# Mutations in a minibinder against Cas5

The target was the CRISPR-associated protein Cas5 from Clostridia.

Target sequence: MYDQVLVFSIKGSLAHFRQPDTTATHATYPFPPRPTIHGLLASVLGLDFDDEAGAAFLHEEHFVGLSLLKPVRTVCAQMSMHGKGFTGGGGDSFNRLTTIELVVSPHYLVYYTGSRLGELAERIRTGQSVYHTYLGSAYCLTFPVFHGLYPLLEVAPGEEEPLPCSSVVPQGVIQEILVEPGGNYAVARALPYRHVGGRFFERTLNVIYEVNGKPLKVKVRKVPEIACKFLKLPEGKVVCLW

Starting binder sequence: MKIREFRMQLNEPDNEKIDITITIIDDDELVEILITIVSPLDAEDFDLFLMFYKAVIKNWKENR

The predicted pose of the binder on its target:
Amino acid sequence: MYDQVLVFSIKGSLAHFRQPDTTATHATYPFPPRPTIHGLLASVLGLDFDDEAGAAFLHEEHFVGLSLLKPVRTVCAQMSMHGKGFTGGGGDSFNRLTTIELVVSPHYLVYYTGSRLGELAERIRTGQSVYHTYLGSAYCLTFPVFHGLYPLLEVAPGEEEPLPCSSVVPQGVIQEILVEPGGNYAVARALPYRHVGGRFFERTLNVIYEVNGKPLKVKVRKVPEIACKFLKLPEGKVVCLW
Amino acid sequence: MKIREFRMQLNEPDNEKIDITITIIDDDELVEILITIVSPLDAEDFDLFLMFYKAVIKNWKENR
Repeated sequence: MYDQVLVFSIKGSLAHFRQPDTTATHATYPFPPRPTIHGLLASVLGLDFDDEAGAAFLHEEHFVGLSLLKPVRTVCAQMSMHGKGFTGGGGDSFNRLTTIELVVSPHYLVYYTGSRLGELAERIRTGQSVYHTYLGSAYCLTFPVFHGLYPLLEVAPGEEEPLPCSSVVPQGVIQEILVEPGGNYAVARALPYRHVGGRFFERTLNVIYEVNGKPLKVKVRKVPEIACKFLKLPEGKVVCLW
Repeated sequence: MKIREFRMQLNEPDNEKIDITITIIDDDELVEILITIVSPLDAEDFDLFLMFYKAVIKNWKENR
């Protein structure tokens, strides 16, 4: 039983959370999916998913949540990439023009509770990650910044009253969203939930958020489709971990 | 006359983003609803649109 929640931020100039797409355009998720956050944590701990310790980490209990510290903005860049397609004739390599979607000036607040909480908190507090940490692609370096380690205070979901949630929220835990005039909402579709090895994931889910990082008011399902925790943080903020 | 605007983006795995804007123009005798969708919706996107539309209508009814 975990009794604390770790809060840290990650930011950079660019991020690329590659969607599993085989087209010429390499699209990005607007924020790191749950397995990407697990990969970042594994890098902090020095774990490789190909060995026994890293594989065990993937099957341990982890709850993660995320808030936008900056509105999500993306751009598309065209890059000449070395290709090794099924080309006939005189070469097995060529340059191909590939469109890559990138998140610009990404800045996220990450919430974590789980099996490695103590070591993660200490390594992030002291800046002692074992491996480099990235915002998706290895060209998008980030340095996690410790914000705090707080008591884990669960809140009961308000069945009759909306719960203002300062994090992104999985659609599967929402009975109803409540919108306001001038609000700018988004659904990130088909985010991977759990990495099961290689490039395969167990399931996908939709995540709903307010683009500018304002709270999303939700009525929570009595029986959520996935395990989740709603936590009250210092200063009264409520966030959803899943 | 009250004008209320609500926006939602659908971030598709394989496609460009879909922008949905719902504008409610509430004039004492008439209510006009403008819906702008810049791309075709598949069935799953349509369900997400309906979720958003229902939330917008609920807000309008509660704040008439």

All structures and changes in binding reported here were predicted by computation, and none was measured.

1. The first round concerned the binder mutations M8F, E12Q and L48V. Together they hurt predicted binding, and the starting design was retained. In the binder's first strand, F8 lost the methionine's contact with target V187, and Q12 gave up a salt bridge to target R189. In the helix, the shorter V48 no longer reached R189. Any of these losses could have contributed.

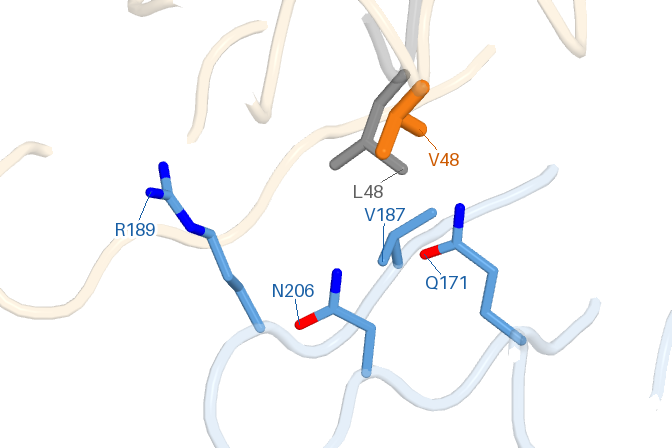
L48V near target Q171, V187, R189 and N206, with the old side chain in gray, the new one in orange and target residues in blue. Only one of the repeated predictions is pictured each time, with dashes for its possible hydrogen bonds; the description keeps to bonds found in a majority of the models.

2. In this round, D42N rendered the binder about as sticky toward the target as before in the predictions, and was not kept. Neutralising this loop residue removed its salt bridge to target R189. Binder E12, E44 and D45 still paired with that arginine, which may have made the charge dispensable.

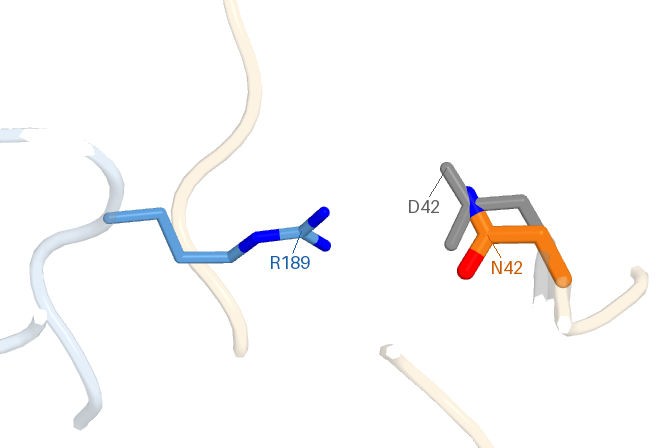
D42N beside target R189.

3. What R7Y, N11M and N59M did was greatly reduce predicted binding. Binder R7 and N11 had made backbone hydrogen bonds along target G183 to R189, and N59 in the helix had bonded to the backbone of target V179. The variant could not be placed reliably on the target, so its contacts offered no explanation. It was discarded.

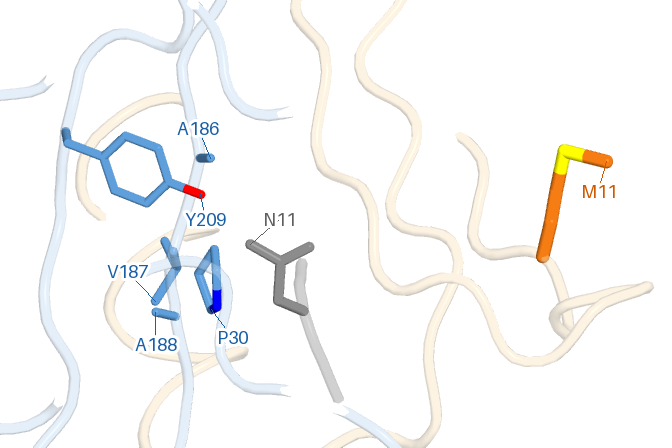
N11M laid onto the earlier design's pose, near target P30, V187, A188 and Y209.

4. The next mutations were M8L, L10F and M51S. They hurt modelled binding badly and were dropped. On the first strand, L8 traded target V187 for A186, and F10 traded V187 for R189. In the helix, the small, polar S51 lost the methionine's packing against target I177 and I208. Poorer hydrophobic coverage was a plausible cause, although no single mutation could be blamed.

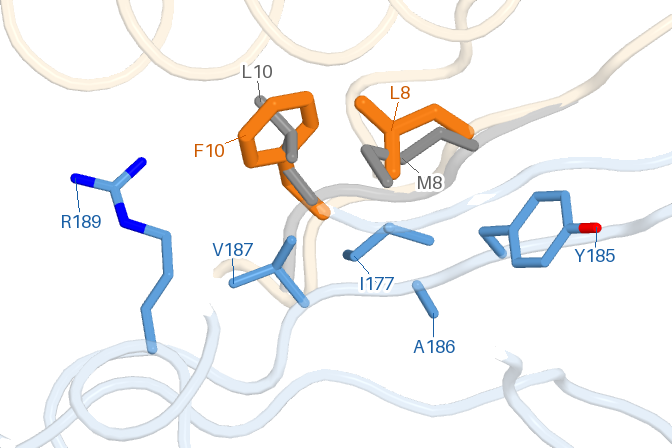
M8L and L10F with target I177, Y185, A186, V187 and R189.

5. Here, F52R rendered the binder far less sticky in the predictions, and phenylalanine was retained. F52 had extended from the helix to rest against target V179, whereas the arginine variant found no dependable binding position. A charged group was probably too costly to bury on this nonpolar surface.

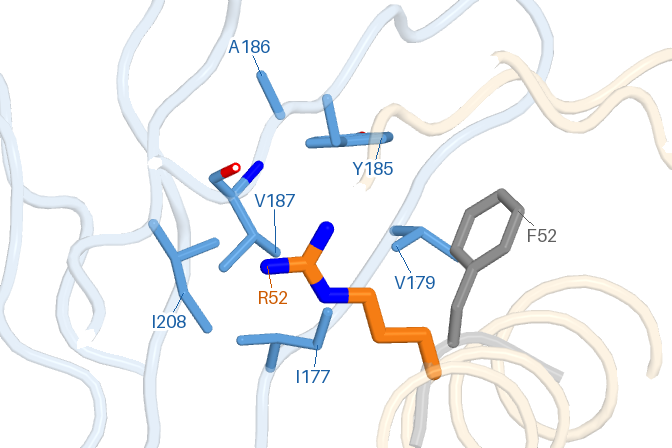
F52R overlaid on the earlier design's pose, among target I177, V179, Y185, V187 and I208.

6. What L48Y did, essentially, was leave computed binding as it was. The tyrosine preserved the helix's contact with target V187, packed against Q171 in place of R189, and hydrogen-bonded to N206. Binder N11 and D42 meanwhile lost their bonds to target R189, perhaps offsetting those gains. Leucine was retained.

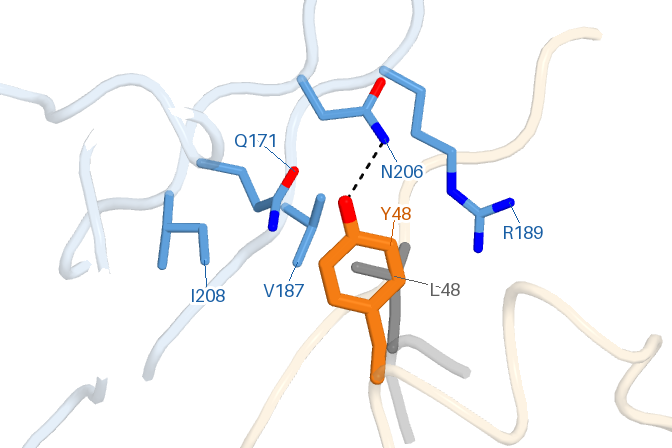
L48Y with target Q171, V187, R189 and N206.

7. This round concerned L10I. It helped predicted binding, giving a new best design so far. The side chain shifted from target V187 to R189, and binder P13 came to rest against target A190. Binder E44 gained a hydrogen bond to target N206, while N11 and K17 lost theirs to target Y209 and T74. Contact with R189 was no guarantee of improvement, since F10 had also made it in round 4. Isoleucine, being β-branched, may have steadied the binder's strand.

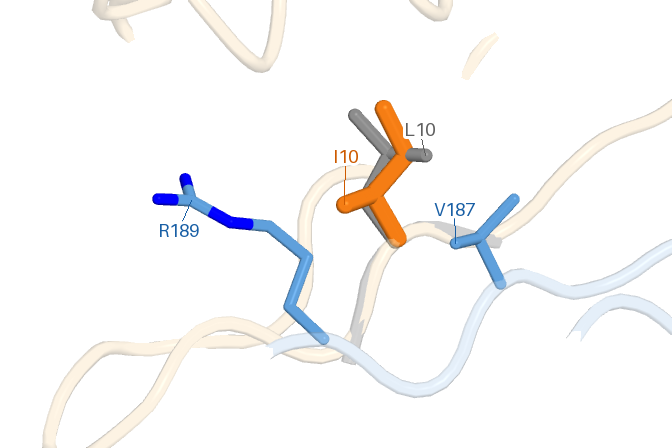
L10I beside target V187 and R189.

8. In combination, M8I, Q9E and N11D rendered the modelled binder much less sticky than the best design so far, and were discarded. Binder M8 had lain against target Y185 and V187, while Q9 and N11 had paired with the target backbone at Y185, V187 and R189. The variant sat differently, with none of the mutated residues in stable contact, suggesting that the combination disrupted strand pairing.

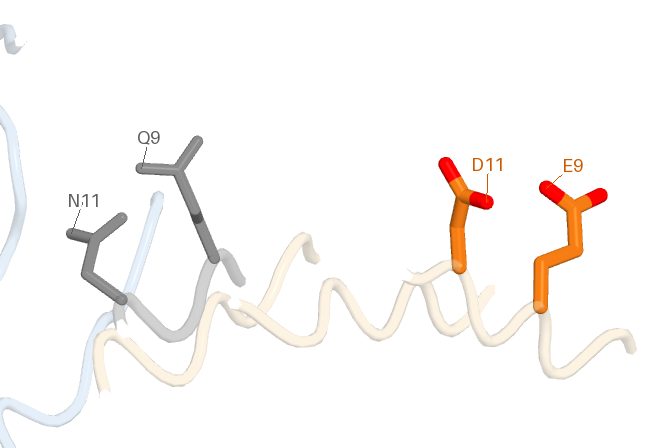
N11D and Q9E, with the old binder laid onto the new pose and no target residue near enough to draw.

9. The effect of R7W, K17E and D45E was to reduce predicted binding sharply, and none was kept. W7 preserved its backbone bonds to target G183 and Y185, and E45 still formed a salt bridge with target R189. Reversing the charge of K17, in the second strand, removed its salt bridge to target E101 and may have introduced repulsion. Binder M8 also lost target V187, however, and the causes could not be separated.

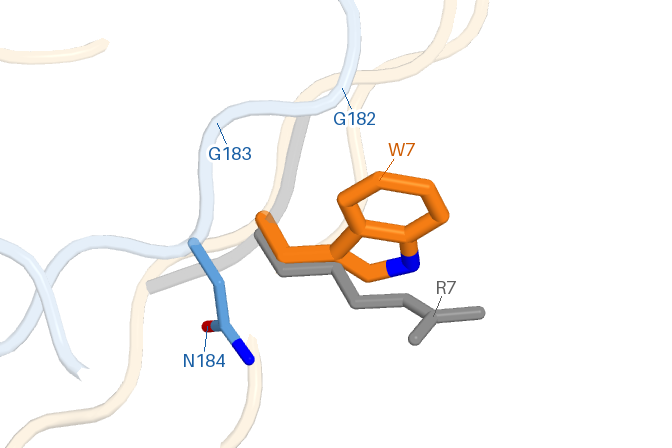
R7W alongside target G182, G183 and N184.

10. Next came R4N, D45N and L48D. They severely hurt computed binding, left the binder's placement uncertain, and were dropped. Previously, R4 had rested on target P181, D45 had paired with target R189, and L48 had covered target V187 and R189. A carboxylate beside nonpolar V187 was a reasonable suspect, though L48D was never tested alone.

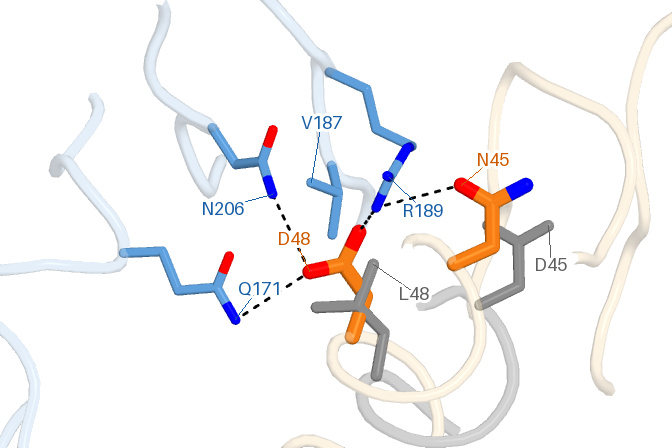
L48D and D45N with target Q171, V187, R189 and N206.

11. On its own, N11I rendered the binder stickier in the predictions, and joined L10I in the best design so far. The residue kept its backbone hydrogen bonds to target V187 and R189, and its new side chain packed against target P30. The gain probably came from adding nonpolar contact with a residue well suited to a strand. Methionine, also nonpolar, had been tried here only alongside other mutations.

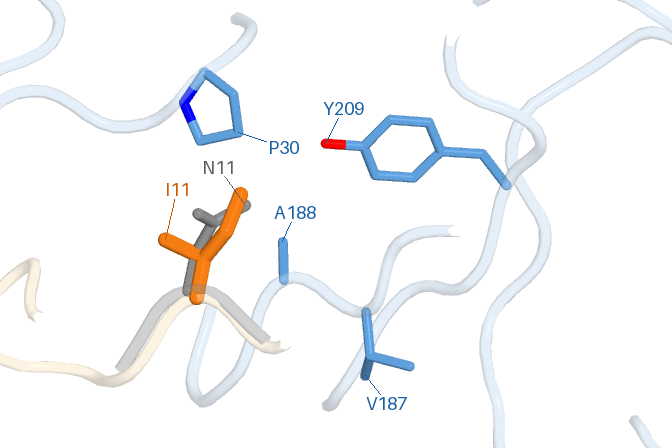
N11I among target P30, V187, A188 and Y209.

12. What N15S did was leave expected binding essentially unchanged, and it was not adopted. In the second strand, N15 had touched target A27 and hydrogen-bonded to E101. Serine kept the latter bond and added others to target Q19 and the T28 backbone. Losing the A27 contact and binder K17's salt bridge to E101 may have cancelled the benefit.

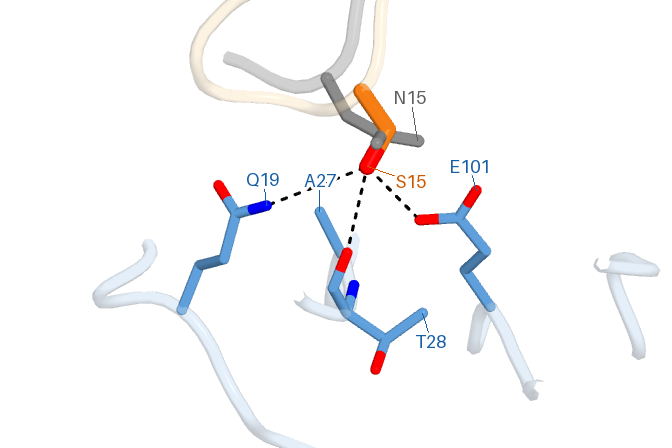
N15S with target Q19, A27, T28 and E101.

13. This round combined N15G, A43D and V56A. They made little difference to predicted binding and were set aside. G15 lost the hydrogen bond to target E101 and only grazed Q19 and A27. In the helix, position 43 made no lasting contact and position 56 merely brushed target V179, both before and after. Elsewhere, binder I11 and N59 gained contact with target A188 and P181, possibly balancing binder R7's loss of G183 and N184.

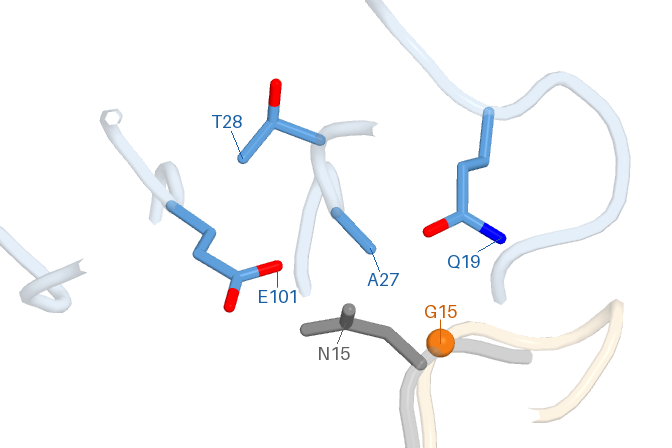
N15G near target Q19, A27, T28 and E101.

14. Taken alone, D45N rendered the modelled binder neither appreciably more nor less sticky, and was not carried forward. The salt bridge from this helix position to target R189 became a hydrogen bond, while binder I11 and P13 lost contact with target P30 and R189, respectively. The charge thus appeared unnecessary, and D45N by itself was unlikely to explain round 10.

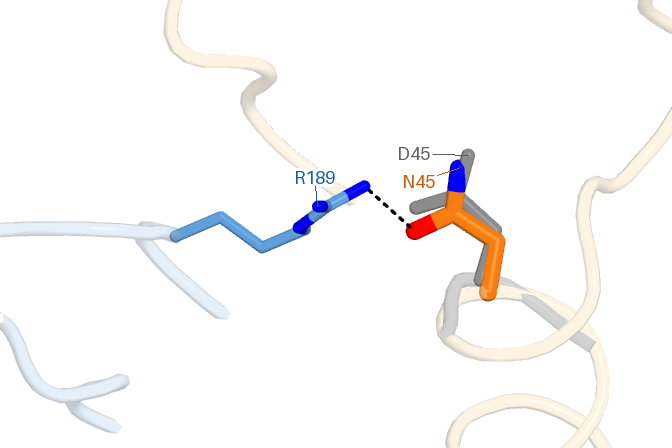
D45N beside target R189.

15. What F6P did was reduce predicted binding by a wide margin, so phenylalanine stayed. Its ring had spanned target V179, E180 and P181, of which proline reached only V179. Binder E5 lost its backbone bond to target G182, and I11 and M51 lost contact with target P30 and I177. Proline lacks an amide hydrogen and constrains the backbone, so it probably distorted the first strand as well as shrinking the contact.

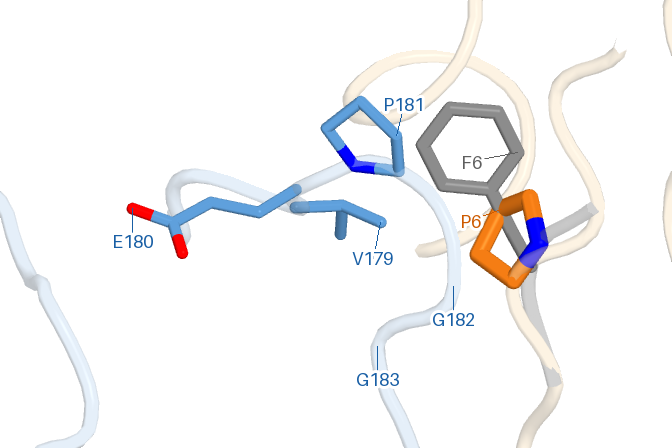
F6P along target V179, E180, P181, G182 and G183.

16. This round brought together N15G, V38S and D45S. They helped predicted binding and were kept. G15 again gave up its bond to target E101, loop position 38 made no stable contact as either residue, and S45 hydrogen-bonded to target R189 in place of a salt bridge. Binder I11 gained packing against target A188, while E12 gained packing against target R189 and a backbone hydrogen bond to target Q19. Glycine may have let the end of the first strand settle closer, but it had brought no net gain in round 13, so the credit belonged to the combination.

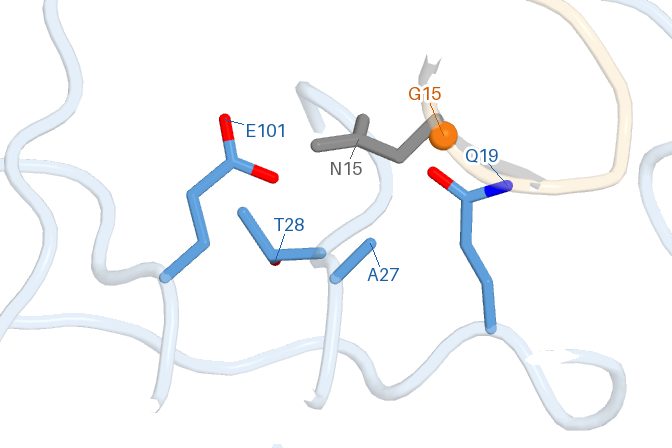
N15G with target Q19, A27, T28 and E101.

The best design overall came from round 16 and carried L10I, N11I, N15G, V38S and D45S. It was predicted to bind far better than the starting design, with a confidently modelled interface.

Final binder sequence: MKIREFRMQIIEPDGEKIDITITIIDDDELVEILITISSPLDAESFDLFLMFYKAVIKNWKENR

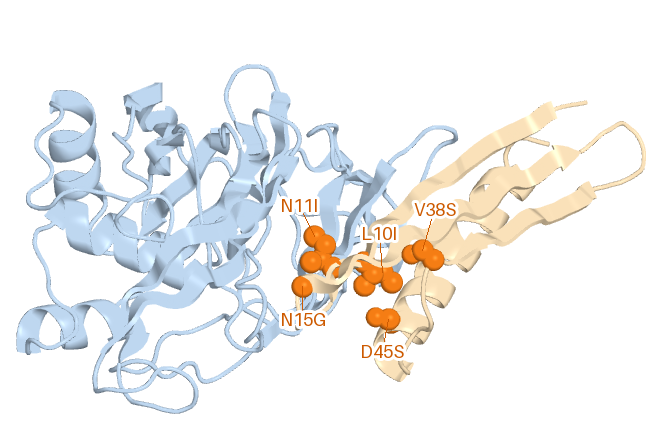
The whole final complex, with the target in pale blue, the binder in pale orange and side chains that differ from the start as orange spheres.

The predictions favored a binder whose first strand paired, through the backbones of residues 5, 7, 9 and 11, with target G182 to R189. Isoleucine was favored at binder positions 10 and 11, the only individually demonstrated gains. Nonpolar side chains completed this surface: binder F6 lay over target V179 to P181, M8 over Y185 and V187, and the helix residues L48, M51, F52 and A55 across target V187, I208, I177 and V179. Position 48 also tolerated tyrosine.

Around target R189, the favored design placed acidic E12, D42 and E44 together with polar S45, although the charge at either 42 or 45 could be removed at little predicted cost. It also kept binder K17 opposite target E101, while position 15 accepted small residues. The predictions most clearly disfavored proline at binder position 6 and arginine at 52. On the weaker evidence of combined mutations, they also argued against acidic residues at 9, 11, 17 and 48, and against a small polar residue at 51.